Q: What surface of the target does this nanobody cover?

A: It covers a largely helical face and an adjoining loop of a Pithovirus sulfhydryl oxidase. All structures and binding effects here are computed rather than measured, and may be mistaken.

Q: The target sequence is: MCDPISTDPKKFGCGVWFSIHMLARNCKKDSDEDNFISFMNMISQTIPCKRCREHCVRFMETHKMENFKGLIDNFGNRIGLFKWSVSIHNSVNLRLGKPLVNMSDAYMIYDADIMCQDKCGTD

The starting nanobody is: QVQLQESGGGLVQAGGSLRLSCVASGRISSSSINVWFRQAPGKERKFVAAISGELTNAAESVKGRFTISRDNAKNTVHLQMNSLKPEDTAVYYCHSDSLASLDEYWGKGTQVTVSS

Here is the predicted structure of the unmutated complex.
């Protein structure tokens, strides 16, 4: 679902979105959530498209990440910031005319338990 | 356009219970977040509890005593407040934030007073 890097204003790459979603998906405790918020505040300033950057800053001002901290489902999963991250990504995709991703599809894509087991860092 | 109206506040003795309600005139989406804040006189507004879909959180000072819930059929968010203490005295504000847009909404607040 990654948008290719081009000379067009769409410079916010698949790798950066992957990092955003993986960090948000894998929050387990308050310090993980604080680290995600710090990370997101830093990278929002590096979005190359001025209008996209301004949109993301306004999204972040309106939809305070702090309100999504500590949100836990019935199984103990801390996925409030992950929900937030999918939403900001969809807000950018909407502006760019790109397909939107629903929450359950995004949740399965970034499931760390599926992505890596015995083979991470082995050869 | 969403308008929020809080109700259920009042005067109650310590150890008692109150149930706050926040009714929305527009649709509350399951993807939105609803938050209760409170503000004691001369203090900053503080987070109390949040609900987004089936996800919930409550501030440490109220965990085990306050429960947030949502009735989507009635466009209503509830805050059940048990074992109330005088330090829970504040104006309680309902907040709704739609993640699908840049819109957020606040109620006017409802007073909760807990006497010793």
């Amino acid at each position: 679902m990654c948008d290719p890097i081009s000379t067009d204003p769409k410079k916010f790459g698949c790798g950066v979105w992957f990092s955003i979603h993986m960090l948000a998906r894998n929050c387990k405790k308050d310090s993980d959530e604080d680290n995600f918020i710090s990370f997101m505040n830093m990278i929002s300033q590096t979005i190359p498209c001025k209008r996209c950057r301004e949109h993301c800053v306004r999204f972040m001002e309106t939809h305070k990440m702090e309100n999504f901290k500590g949100l836990i489902d019935n199984f103990g999963n801390r996925i409030g910031l992950f929900k937030w991250s999918v939403s900001i990504h969809n807000s950018v995709n909407l502006r760019l005319g790109k397909p939107l991703v629903n929450m359950s599809d995004a949740y399965m894509i970034y499931d760390a338990d599926i992505m890596c087991q015995d083979k991470c860092g082995t050869d | 356009q969403v308008q929020l109206q809080e109700s259920g506040g009042g005067l109650v003795q310590a150890g008692g219970s109150l149930r706050l309600s926040c009714v929305a005139s527009g649709r509350i989406s399951s993807s939105s977040i609803n938050v209760w804040f409170r503000q004691a006189p001369g203090k900053e507004r503080k987070f109390v509890a949040a609900i987004s879909g089936e996800l919930t959180n409550a501030a440490e000072s109220v965990k085990g005593r306050f429960t947030i819930s949502r009735d989507n059929a009635k466009n209503t968010v509830h805050l059940q407040m048990n074992s109330l203490k005088p330090e829970d005295t504040a104006v309680y504000y309902c907040h709704s934030d739609s993640l699908a847009s840049l819109d957020e909404y606040w109620g006017k607040g409802t007073q909760v007073t807990v006497s010793s």

How do they meet?

A: With each chain numbered sequentially, not by an antibody scheme, CDR1 touches target N67, F68 and K83. CDR2 follows the target loop around L71, and CDR3 lies near target F59, H63 and S87. Each design is built on, and compared with, the best so far, called the template.

Q: What does L55A do? In CDR2, L55 rests against target L71, I72, D73 and I79.

A: Predicted binding is much weaker. No reliable pose emerges, probably because alanine is too short to fill this largely hydrophobic patch.

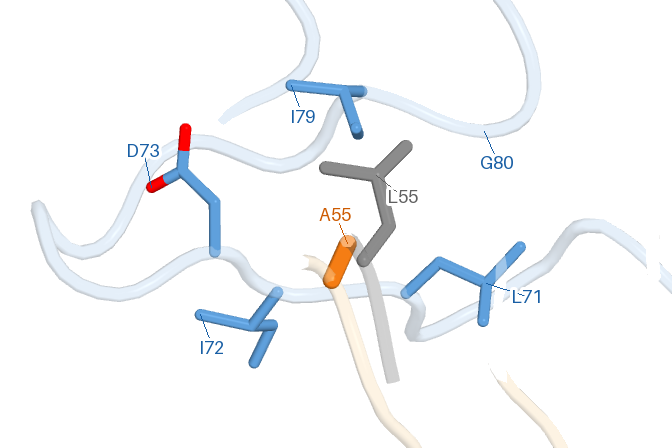
L55A is shown near target L71, I72 and I79, with the old side chain gray, the new one orange and target residues blue. Throughout, dashed lines are the polar contacts of just the one model drawn; the text follows the consensus of the predictions, so the two can differ.

Q: And S98D, in CDR3, where serine only grazes target H63?

A: It ranks better and becomes the template. Aspartate also just brushes H63, so the contacts do not explain the gain.

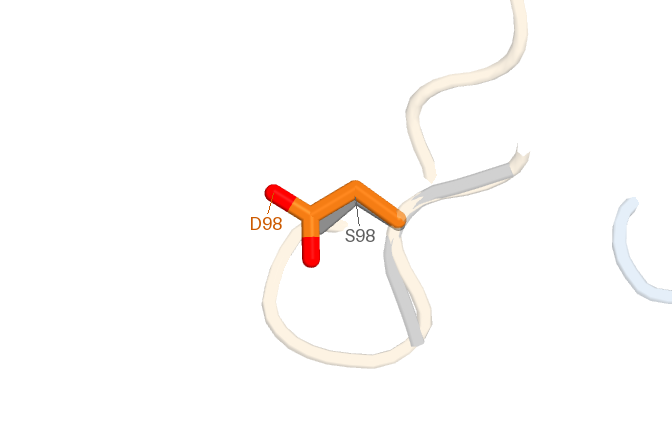
S98D is shown with no target residue close enough to draw.

Q: With D98 in place, what about L55A, shortening the leucine on that same target loop?

A: It ranks far lower. Alanine keeps leucine's partners, binder E54 gains a hydrogen bond to target N74, and binder L99 reaches target K83, while binder V35 leaves target N67. Touching the same residues with less nonpolar surface is apparently not enough.

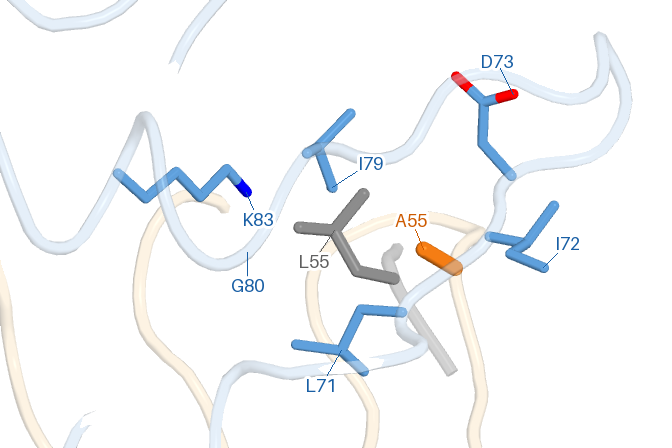
L55A appears beside target L71, I72, I79 and K83.

Q: What about V35L? This CDR1 valine sits against target N67.

A: The calculation strongly disfavors it and finds no dependable pose. The longer leucine may crowd N67.

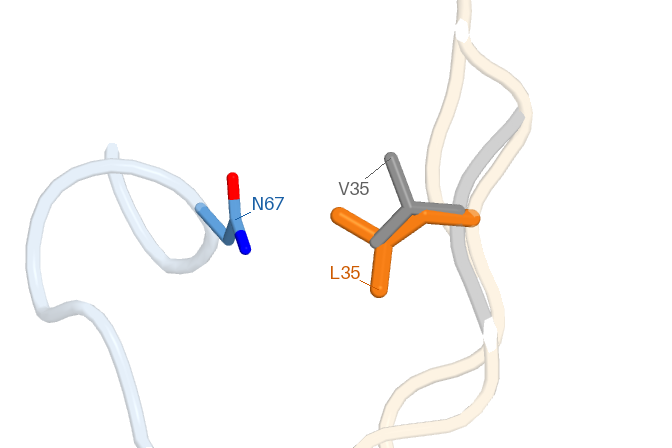
V35L is overlaid on the template pose beside target N67.

Q: In CDR3, D97 leans on target H63 and hydrogen-bonds to it. How does D97Y fare?

A: It ranks much worse, with no convincing placement. A bulky ring plausibly does not fit where a short polar group meets the histidine.

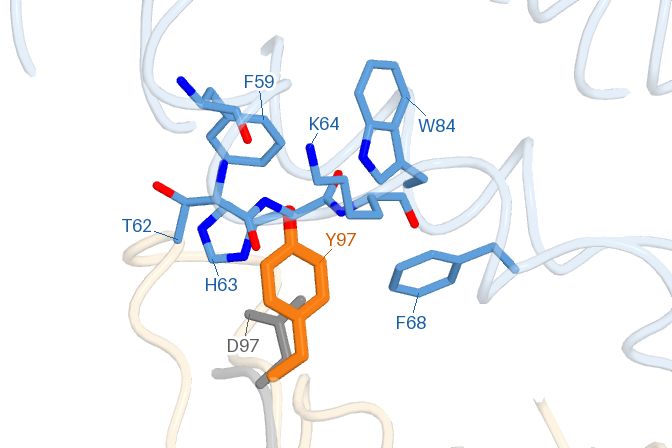
D97Y is overlaid on the template pose near target T62, H63 and F68.

Q: What of S31L+S52W? S31 in CDR1 skims target K83, and S52 in CDR2 hydrogen-bonds to it.

A: The pair is computed to be very unfavorable, and the pose is uncertain. Exchanging a small hydroxyl for an indole could disrupt the bond to K83, but neither substitution is isolated.

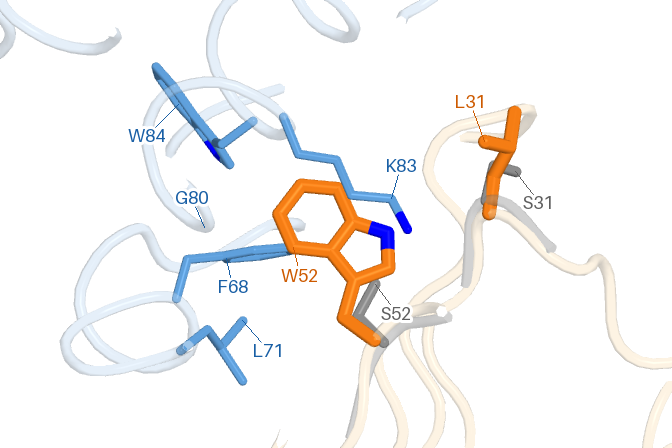
S31L+S52W is overlaid on the template pose near target K83 and W84.

Q: And V35L+H95R? V35 contacts target N67, which H95 in CDR3 only brushes.

A: This design ranks far lower and has no trustworthy pose. V35L is already costly alone, so arginine's own effect is unclear.

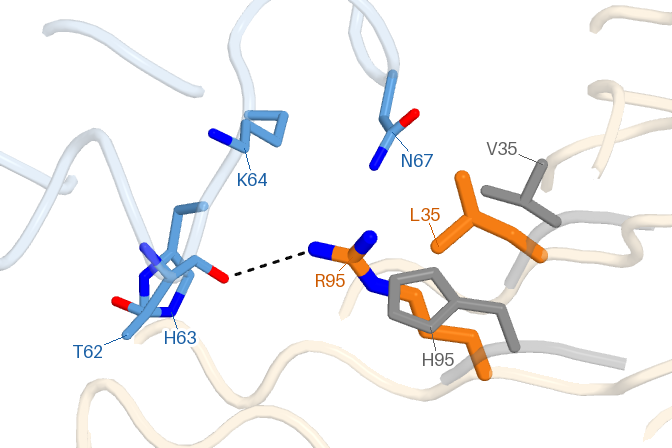
V35L+H95R is shown with target H63, K64 and N67.

Q: What happens with I33L+L99Y? I33 in CDR1 touches target N67 and F68, while L99 in CDR3 touches target H63, F68 and S87.

A: Predicted binding is far weaker. The nanobody sits differently, with L33 on target L100 and Y99 on target H63 and S87. Both positions lose target F68, suggesting that one or both new shapes fit the original site poorly.

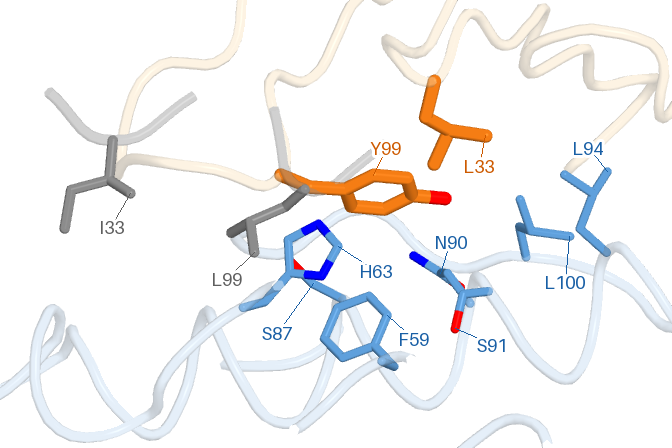
I33L+L99Y appears with target H63, S87 and L100.

Q: How about N57Q+L99E? Besides that leucine, it changes CDR2's N57, which hydrogen-bonds to the backbone of target K69 and lies against G70 and L71.

A: It is strongly disfavored, and no clear pose emerges. Glutamine's extra carbon could misplace the amide that bonds to the backbone, though this pair cannot separate that from the new charge.

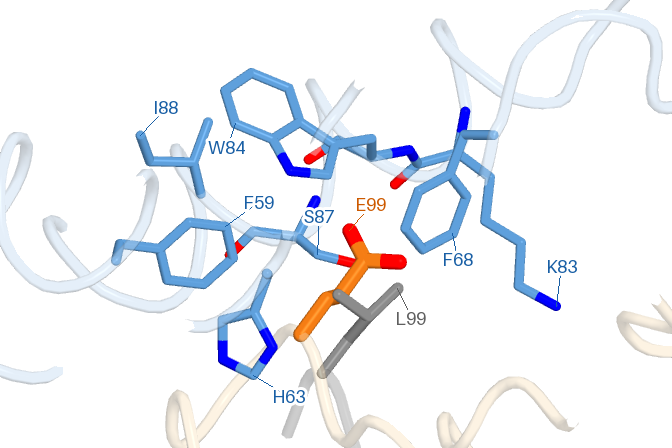
L99E is overlaid on the template pose near target F68, K83 and S87.

Q: And L55D+L99D, putting acids in place of the leucines on target L71 and F68, respectively?

A: The design ranks much worse, without a credible pose. Burying charge against the hydrophobic loop patch is probably costly, in line with L55A, and L99D may contribute.

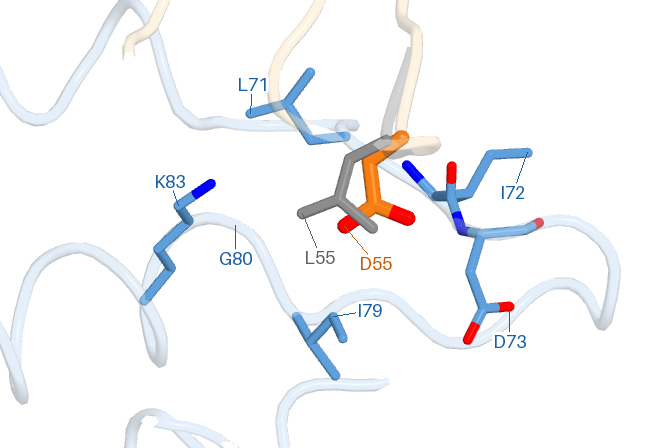
L55D is overlaid on the template pose beside target L71, I72 and I79.

Q: What does D97E+L102F do? In CDR3, D97 bonds to target H63 and L102 rests on target F59.

A: It is computed to be highly unfavorable, leaving the placement unresolved. Both substitutions keep their general chemistry but add size, so crowding at either site is possible.

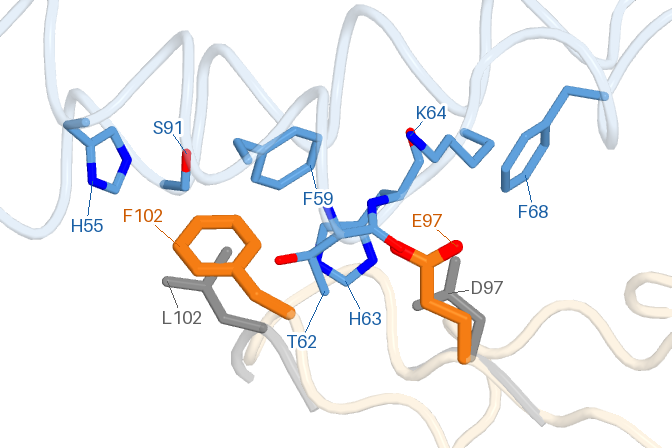
D97E+L102F is overlaid on the template pose near target H55, F59 and H63.

Q: And T56S+D98F? T56 in CDR2 makes a backbone-to-backbone hydrogen bond with target I72, and binder D98 grazes target H63.

A: It ranks far below the template. In an altered pose, S56 merely skims target L94, and the F98 backbone bonds to target K83. The pairing with I72 is gone, and either substitution could be responsible.

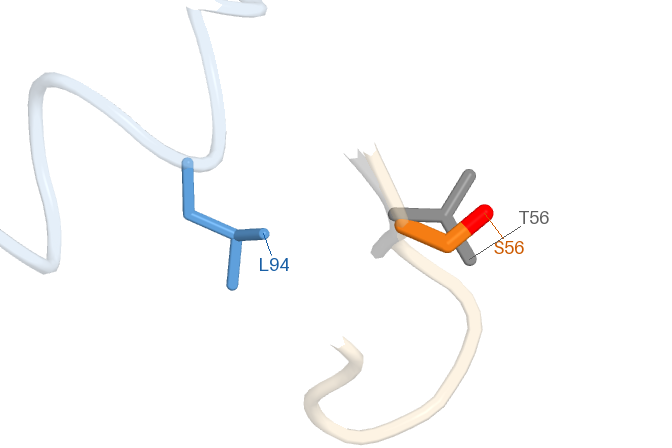
T56S is shown near target L94, with the old binder overlaid on the new pose.

Q: What about D97S+A100Y? D97 bonds to target H63, while A100, also in CDR3, has no steady contact.

A: The calculation favors it, and it becomes the template. S97 stays against H63 and hydrogen-bonds to the backbone of target T62, while Y100 lies on target S87 and N90. Binder D98 gains a backbone bond to H63 as binder L99 loses touch with it, and binder S52 and L55 add contacts with target K83. The smaller serine may let CDR3 settle while tyrosine covers more surface, but the credit cannot be divided.

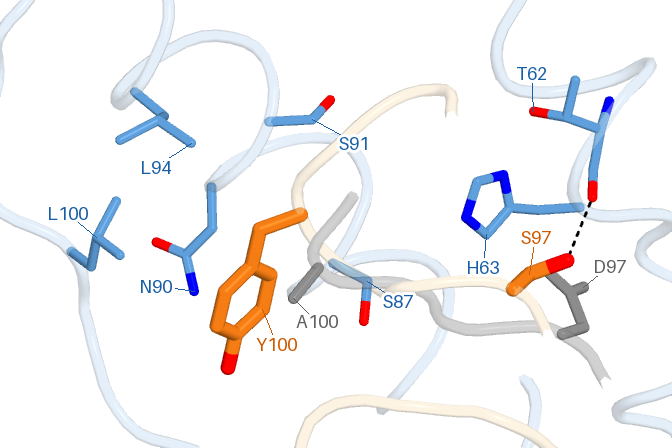
D97S+A100Y is shown with target T62, H63, S87 and N90.

Q: How does T56A fare, at the residue paired with target I72?

A: Predicted binding is much weaker, with no reliable pose. Alanine could make the same backbone bond, so that contact does not explain it. Threonine's branched side chain may help keep the strand extended.

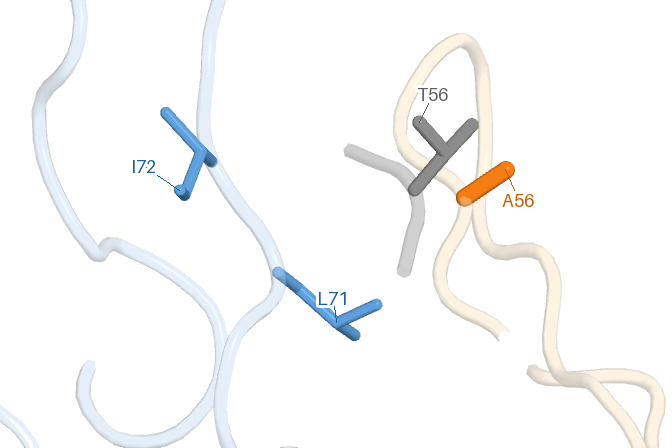
T56A appears beside target L71 and I72.

Q: And I33R+Y100W? I33 sits on target N67 and F68, and Y100 on target S87 and N90.

A: The pair ranks far worse and lacks a dependable pose. A charge beside F68, an oversized ring, or both could be the cause.

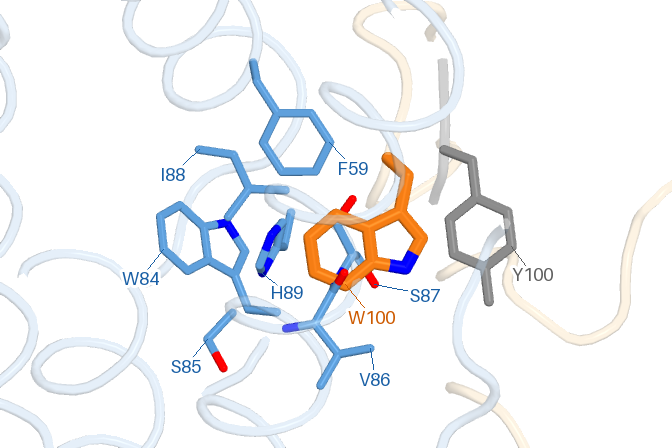
Y100W is overlaid on the template pose near target F59, W84 and S87.

Q: What of N57D+L99D? N57 bonds to the backbone of target K69, and L99 now touches target F68, K83 and S87.

A: The calculation heavily disfavors it, and the pose is uncertain. Aspartate lacks asparagine's hydrogen-bond donor, which the K69 backbone may need, although L99D could also matter.

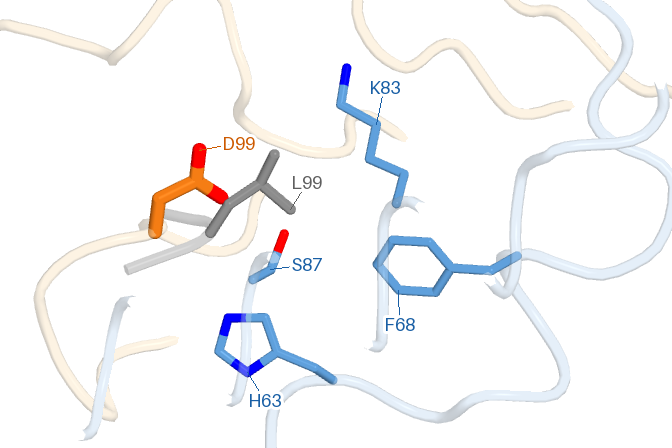
L99D is overlaid on the template pose near target F68, K83 and S87.

Q: How about S52L+L55F? S52 bonds to target K83 through both side chain and backbone, and L55 touches K83 and the loop patch.

A: It ranks much lower, with no convincing placement. Leucine removes a bonding hydroxyl, and phenylalanine may overfill the patch; either might account for it.

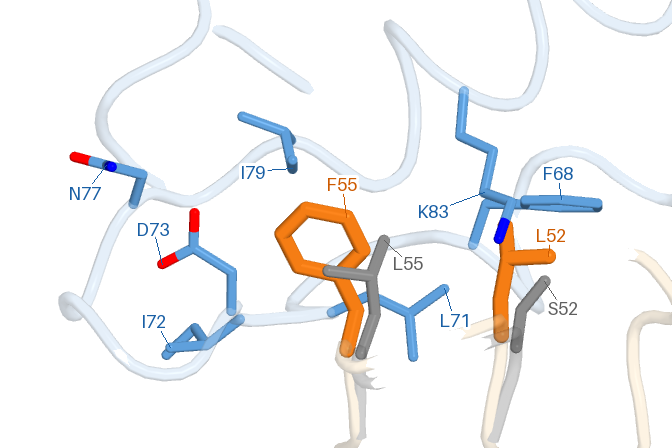
S52L+L55F is overlaid on the template pose near target L71, I79 and K83.

Q: And D98S+L99E? The D98 backbone bonds to target H63, and L99 lies against target F68, K83 and S87.

A: It ranks higher and becomes the template. S98 keeps the backbone bond, E99 only brushes S87, and binder L102 gains a backbone bond to target T62. Target K83 loses its backbone bond from binder S52 and its contact with binder L55, and binder Y100 leaves S87. CDR3 may be resettling with the glutamate largely outside the interface, though neither substitution is isolated. This makes N57Q the likelier problem in N57Q+L99E, but the templates differ.

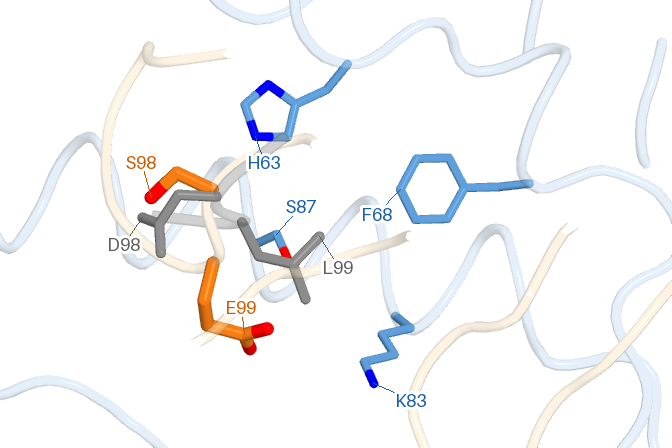
D98S+L99E is shown with target H63, F68, K83 and S87.

Q: Which design is best overall?

A: That one, which ranks far better than the start and has a confidently predicted interface. It carries D97S+L99E+A100Y, with position 98 back to serine.

Its sequence is: QVQLQESGGGLVQAGGSLRLSCVASGRISSSSINVWFRQAPGKERKFVAAISGELTNAAESVKGRFTISRDNAKNTVHLQMNSLKPEDTAVYYCHSSSEYSLDEYWGKGTQVTVSS

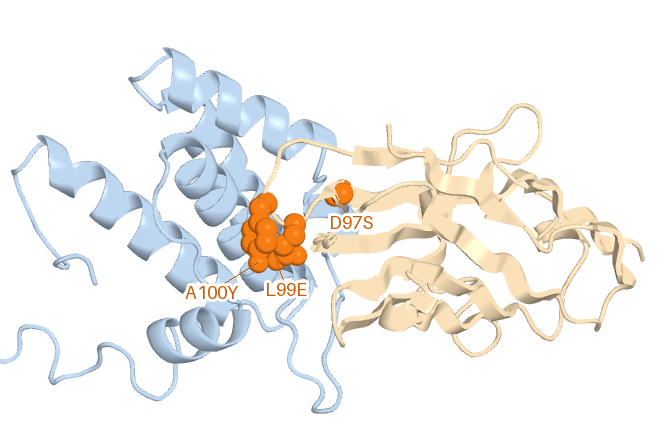
The whole complex shows the target pale blue and the binder pale orange, with side chains that differ from the start as orange spheres.

Q: What does this target want from a binder?

A: The predictions favor keeping CDR2 intact: leucine at 55 on the hydrophobic patch of target L71, I72 and I79, threonine at 56 along the I72 backbone, asparagine at 57 for the backbone of target K69, and serine at 52 for target K83. In CDR1, they favor the branched I33 and V35 against target N67.

In CDR3, they favor a small polar residue at 97 and backbone hydrogen bonds around target T62 and H63, tyrosine at 100 on target N90 and L100, and leucine at 102 on target H55, R58 and F59. Position 99 need not be hydrophobic in that setting.

The clearest things to avoid are alanine at binder 55 or 56, leucine at 35 and tyrosine at 97, each strongly disfavored alone. The preferences at 33, 52, 57, 100 and 102 rest on paired substitutions and are less certain.